User: The target is a DUF2087 domain-containing protein from Actinomycetes: MTSDKDFKKLVRARMLQTGENYTTARAALRADSAAAAAFWDKTVATFLRDDRLPHLPAKRRARVVVLIELLDLFNPGVVYSEREVSQLLAQVHDDFASLRRELVDYGLLQRADGHYQVAAQFPTPGPAVAPEIPRGAAQRFTEVTRG

The starting design is a 68-residue minibinder: MTIFDLLKDLPLEDFKAAVAETVRAAGLLPTDSAAFVFFSIMASQYMREKGFKDYEEIYRIRRELRAL

Modelled complex:
């Protein structure tokens, strides 16, 4: 949950961008947050069934949701071999090699010298991809990867 | 018969204790990657066996087993 201080900053930033008063800007941000949570929950319900991922989402917004949730398979700060990563991912998805590549490509797993670990921070998206990152992704990343 | 098959019928708290004992008996430290892989695999299998369908409950159980 965003701290009350952090939320007030977001409200004031929106006021400057839109000309809305504080009450209107706050209500709009709360509606945006509720819609983002609803999207997240619907995506999880759609693609993650019985602790399995039968199909990786084709759309980036939904794919990011799923990939972040799958970080729950890993313990932060632990370094894994490729075989160990494959064993973990095989529990939830048949094409575990593709899933492993997606996690690395999205910056959620860091790969060095054939070893893998959960990224220390949610990767900052470039301008081209930022609109397709679901709201709350960085916060959820922190929640899933908190040890 | 797998280690999971031996433990799958235990209530959650007994299952957690048995998983931790298996790691200890194997001479693994809780911080070893092999221990974390084992905990994660056992969590996934247990949730599947018990038919957990609520993602929040699945998430909670996996976190508890991963923390052993």
């Amino acid at each position: 949950m965003t701290s009350d201080k952090d939320f007030k900053k977001l409200v004031r930033a929106r006021m400057l961008q839109t000309g809305e008063n504080y009450t209107t800007a706050r209500a709009a941000l709360r509606a945006d947050s509720a819609a983002a949570a609803a999207f997240w929950d619907k995506t999880v319900a759609t693609f993650l069934r019985d602790d399995r991922l039968p199909h990786l989402p084709a759309k980036r917004r939904a794919r990011v949701v799923v990939l972040i949730e799958l970080l729950d398979l890993f313990n932060p700060g632990v370094v894994y071999s490729e075989r160990e990563v494959s064993q973990l991912l095989a529990q939830v998805h048949d094409d575990f090699a593709s899933l492993r590549r997606e996690l690395v490509d999205y910056g959620l797993l860091q790969r060095a010298d054939g070893h893998y670990q959960v990224a220390a921070q949610f990767p900052t998206p470039g301008p081209a991809v930022a609109p397709e990152i679901p709201r709350g992704a960085a916060q959820r990343f922190t929640e899933v990867t908190r040890g | 018969m797998t280690i999971f098959d031996l433990l799958k019928d235990l209530p959650l708290e007994d299952f957690k204790a048995a998983v931790a004992e298996t790691v200890r008996a194997a001479g693994l430290l809780p911080t070893d990657s092999a221990a974390f892989v084992f905990f994660s695999i056992m969590a996934s299998q247990y949730m599947r066996e018990k038919g957990f369908k609520d993602y929040e409950e699945i998430y909670r159980i996996r976190r508890e087993l991963r923390a052993l």

Where do they meet?

Advisor: The binder's third helix lies across target residues including L73, N75, Y80, E84, L88 and Q91. Its fourth helix faces the target's acidic D51, E69 and D72 and reaches the C-terminal stretch. All structures and outcomes here are computed, and none is measured experimentally.

User: What does R to W at position 48, in the third helix, do?

Advisor: The modelled interface deteriorates. Binder R48 hydrogen-bonds to the backbone of target D51 and Q91, despite the like charge of target R52 nearby. The tryptophan candidate cannot be placed reliably, so poor accommodation of its ring is only a guess.

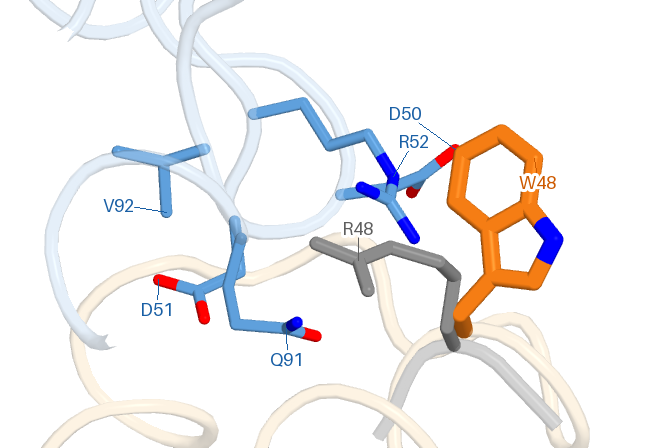
R to W at position 48, with the old side chain gray, the new one orange, and target residues including D51, R52 and Q91 blue. Throughout, dashed lines are the polar contacts of just the one model drawn; the discussion ignores those that don't recur across predictions.

User: And S to I at position 33, in the same helix?

Advisor: Predicted affinity is lower. Binder S33 hydrogen-bonds to target E84, which an isoleucine side chain cannot do. That may matter, though this candidate's placement is uncertain.

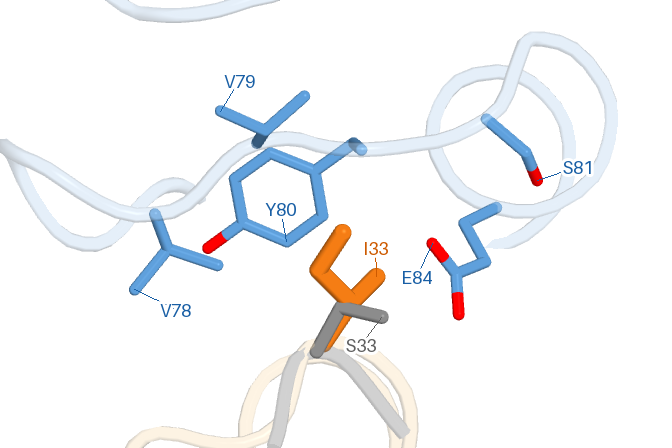
S to I at position 33, overlaid on the earlier design's pose, with target V78, Y80 and E84.

User: What about F to Q at position 36, a turn along?

Advisor: The modelled interface improves greatly, and this becomes the working design. Glutamine keeps phenylalanine's contact with target N75 and V78 and adds a hydrogen bond to N75, suggesting that this loop suits a polar partner. Elsewhere, the backbone of binder A34 gains a hydrogen bond to target E84, while binder R66 loses one to the backbone of target F74.

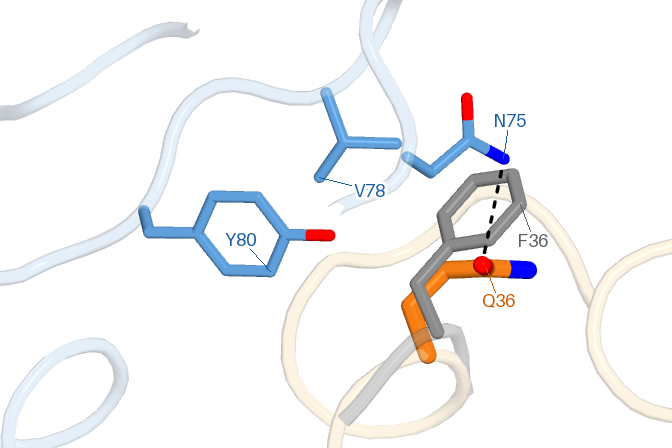
F to Q at position 36, with target N75, V78 and Y80.

User: How does Y to H at position 59, in the fourth helix, fare?

Advisor: It is predicted to be neutral and is not kept. In the working design, binder Y59 hydrogen-bonds to target E69 and rests against D72. Histidine hydrogen-bonds to D72 instead, perhaps an even trade.

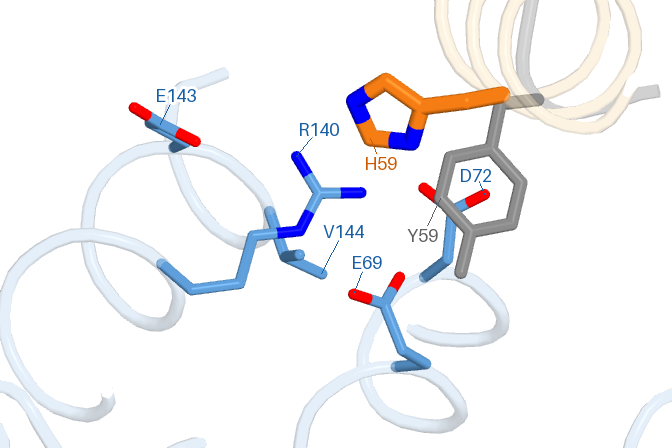
Y to H at position 59, with target E69 and D72.

User: What happens with S to Y at position 33?

Advisor: This candidate is expected to be a much weaker binder. The serine fits against target Y80 while bonding to E84. Tyrosine may be too large there, but no dependable arrangement emerges to confirm it.

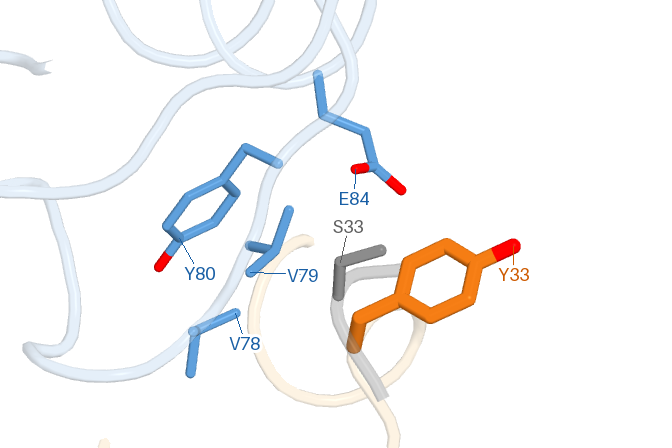
S to Y at position 33, with target V78, Y80 and E84.

User: And S to R at position 33?

Advisor: Predicted affinity is far lower. Arginine forms a salt bridge with target E84 and touches V78, but leaves Y80, and binder A34 loses its backbone bond to E84. Complementary charge apparently cannot make up for the disturbance from a long side chain.

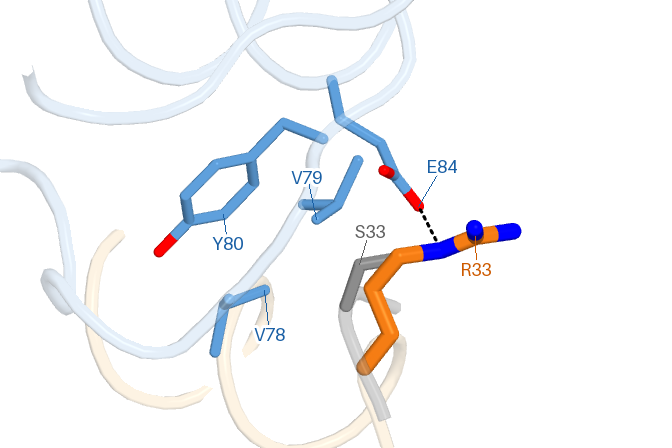
S to R at position 33, with target V78, Y80 and E84.

User: What of R to H at position 62, in the fourth helix?

Advisor: The modelled interface deteriorates sharply. Binder R62 forms salt bridges with target D51 and D72 and lies against L73. Histidine, shorter and mostly uncharged, hardly reaches them, which probably explains the loss.

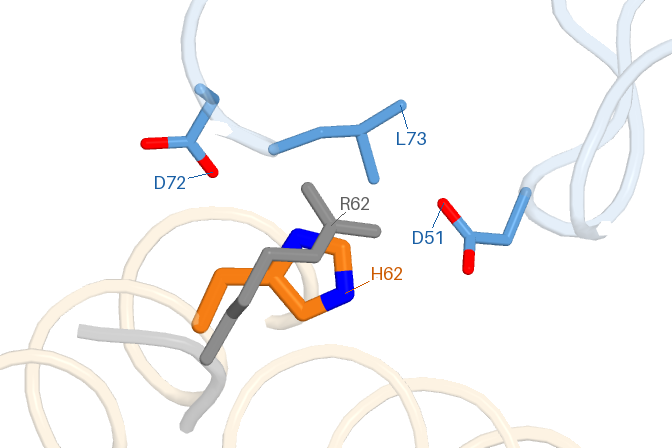
R to H at position 62, with target D51, D72 and L73.

User: How about Y to R at position 55, in that helix too?

Advisor: The mutation is predicted to be beneficial and joins the working design. Tyrosine touches target V44, whereas arginine lies along target L48 and forms a salt bridge with D51. Positive charge plausibly suits this acidic region.

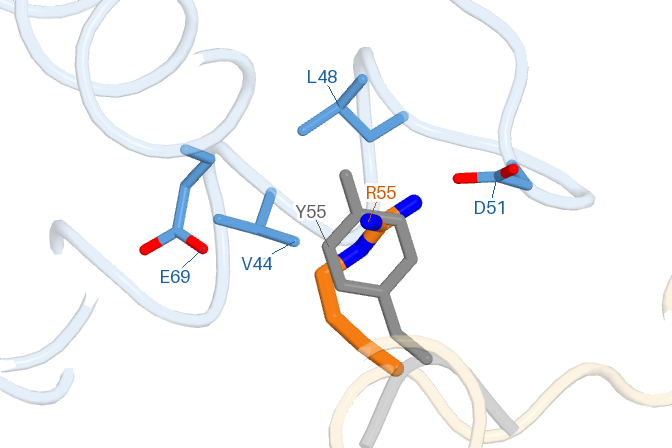
Y to R at position 55, with target V44, L48 and D51.

User: What does S to F at position 33 do?

Advisor: It underperforms in silico by a wide margin. The ring contacts target Y80, E84, Q87 and L88, but serine's hydrogen bond to E84 is gone. Binder Q36 also loses its packing against target N75 and V78, and binder V37 against target Y80. Although hydrogen bonds form elsewhere, the bulk seems to unseat this part of the helix.

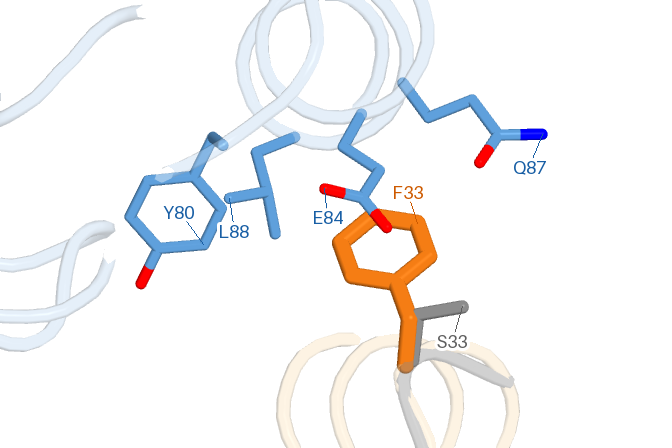
S to F at position 33, with the old binder overlaid on the new pose, beside target Y80, E84, Q87 and L88.

User: And R to H at position 66, near the binder's C-terminus?

Advisor: Predicted affinity is about the same, so arginine stays. Histidine gives up the salt bridge and backbone hydrogen bond with target D72 and sits against F74 and N75. New contacts, including a salt bridge from binder E56 to target R140, may compensate.

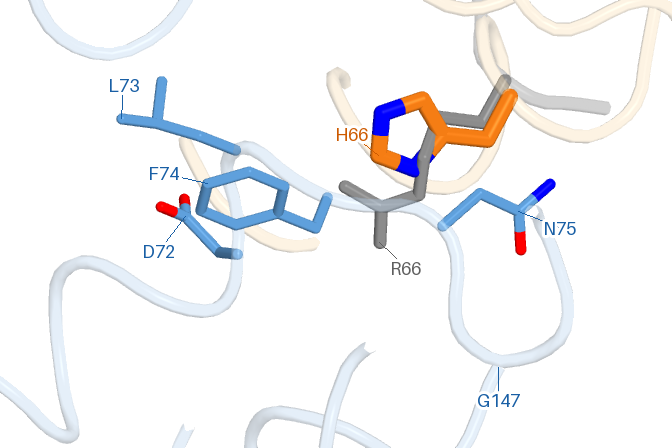
R to H at position 66, with target D72, F74 and N75.

User: What about S to T at position 40, in the third helix?

Advisor: This candidate outperforms the working design in silico and replaces it. Serine hydrogen-bonds to the backbone of target L73, while threonine nestles against L73 and L88. Its extra methyl group probably suits those leucines. Elsewhere, binder E56 pairs with target R140 and binder R63 bonds to the backbone of target V144, though binder R55 loses its salt bridge and R62 some packing.

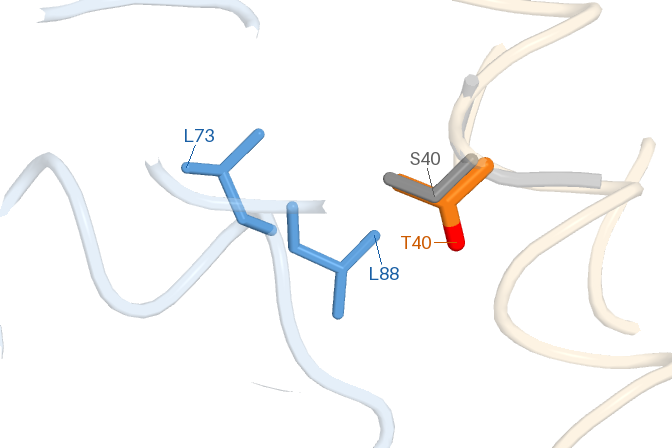
S to T at position 40, with target L73 and L88.

User: How does T to S at position 31, in a loop, fare?

Advisor: The modelled interface is essentially unchanged, and threonine stays. Either residue only grazes target V78, so the methyl group seems to matter little.

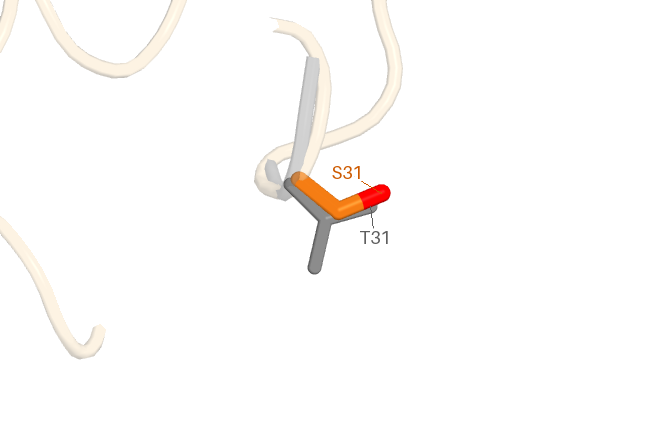
T to S at position 31, with no target residue near enough to draw.

User: And R to V at position 48?

Advisor: It is predicted to be neutral and is not adopted. Valine makes no lasting target contact, giving up arginine's backbone bonds and its salt bridge with target D51. However, binder R55 regains its bridge to D51, and the like charge beside target R52 disappears. Arginine thus looks dispensable, which points to bulk as tryptophan's problem.

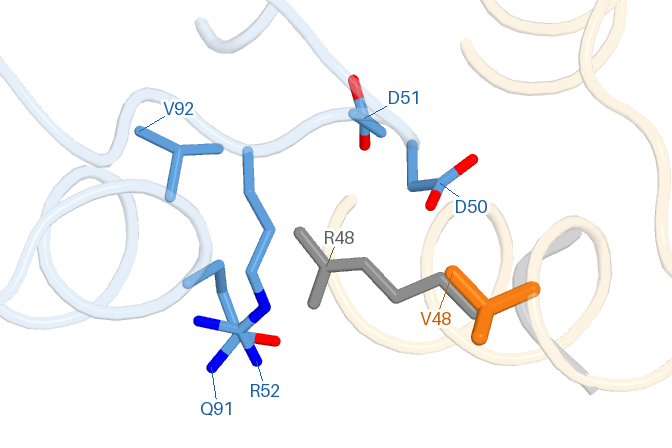
R to V at position 48, with target D51, R52 and Q91.

User: What happens with S to T at position 44, in the third helix?

Advisor: It performs about equally in silico, so serine remains. Both residues only brush target D51 and Q91. Binder R55 regains its salt bridge while binder R63 loses its bonds to the backbone of target E143 and V144, changes that may cancel.

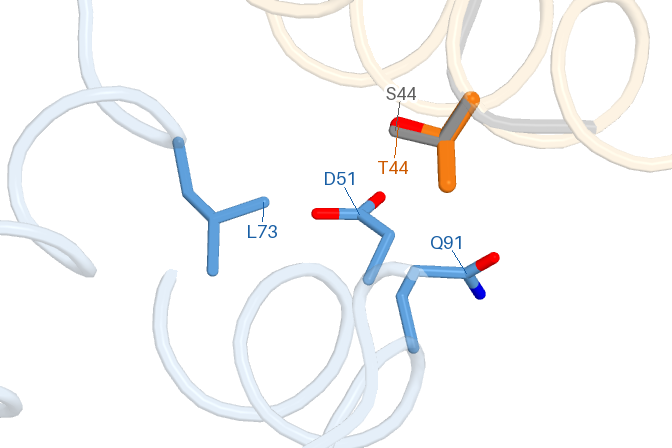
S to T at position 44, with target D51, L73 and Q91.

User: What of I to K at position 58, in the fourth helix?

Advisor: Predicted affinity hardly moves, and isoleucine stays. Lysine keeps the contact with target D51 and adds a salt bridge, but binder R48 loses its own bridge there. The aspartate may simply be changing partners.

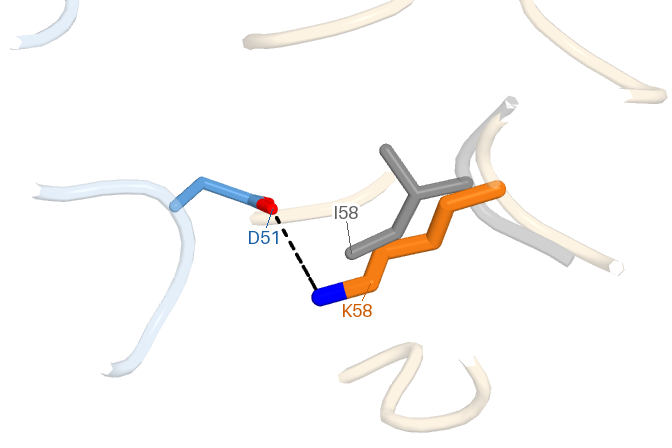
I to K at position 58, with target D51.

User: And A to N at position 34, in the third helix?

Advisor: This candidate is expected to bind about as well and is not carried forward. Both residues hydrogen-bond to target E84 through their backbone, so the side chain probably contributes little.

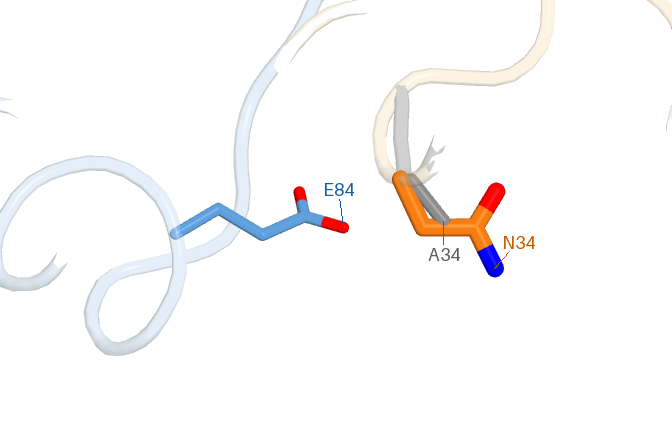
A to N at position 34, with target E84.

User: How about Y to R at position 59?

Advisor: The mutation is predicted to be neutral, leaving tyrosine in place. Arginine trades the hydrogen bonds with target E69 for one to the backbone of E143, stays against D72, and approaches the like-charged target R140. Binder R55 gains salt bridges while binder R66 loses its own, so the effects seem to balance.

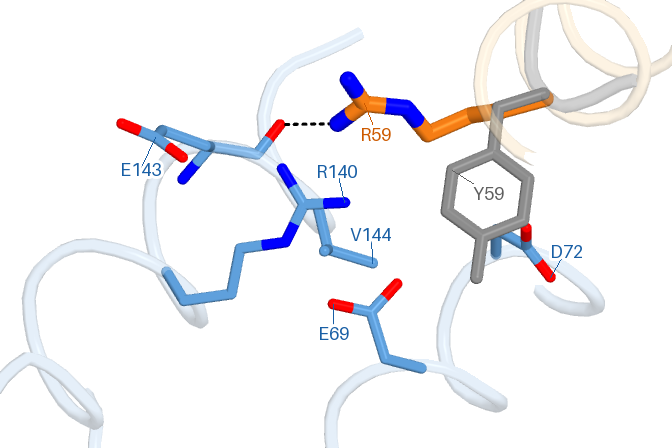
Y to R at position 59, with target E69, D72, R140 and E143.

User: What does Q to F at position 36 do?

Advisor: This reversal is predicted to be deleterious, so glutamine stays. Phenylalanine still touches target N75 and V78 but lacks the hydrogen bond to N75, supporting the idea that this bond underlies glutamine's advantage.

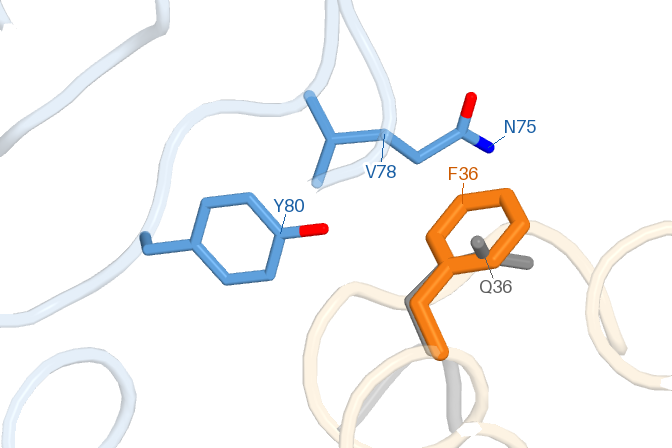
Q to F at position 36, with target N75, V78 and Y80.

User: Which candidate ranks highest overall?

Advisor: The one combining F to Q at position 36, Y to R at position 55 and S to T at position 40: MTIFDLLKDLPLEDFKAAVAETVRAAGLLPTDSAAQVFFTIMASQYMREKGFKDREEIYRIRRELRAL

Its predicted affinity is far higher than the starting design's, and its interface is modelled with confidence.

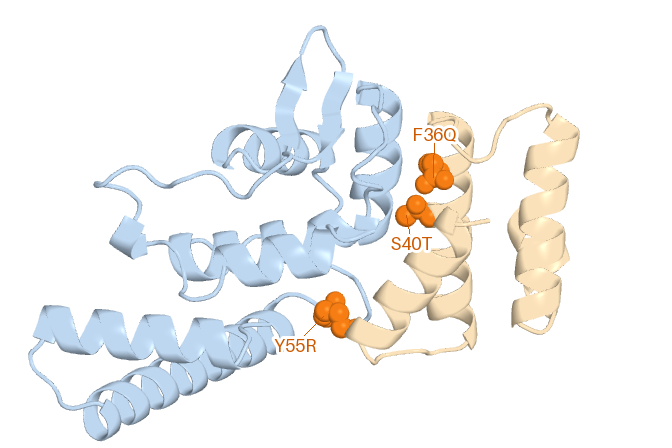
The whole final complex, with the target pale blue, the binder pale orange and side chains that differ from the start as orange spheres.

User: So what does this target want from a binder?

Advisor: On the third helix, the predictions favor compact, closely fitting side chains. Binder S33 offers a small hydroxyl to target E84, Q36 an amide to target N75, and T40 a methyl group to target L73 and L88. Binder V37 and I41 add packing, though neither is varied here.

On the fourth helix, they favor long, positive side chains, above all binder R62 bridging target D51 and D72. Arginine is also preferred to tyrosine at position 55. In the final model it touches target V44 and bonds to the backbone of L48, so its advantage may not rest on a salt bridge.

Binder positions 31, 34, 44, 58, 59 and 66 tolerate the substitutions tried, without gain, and position 48 accepts valine. The predictions argue against larger residues at 33, phenylalanine at 36, tryptophan at 48 and histidine at 62.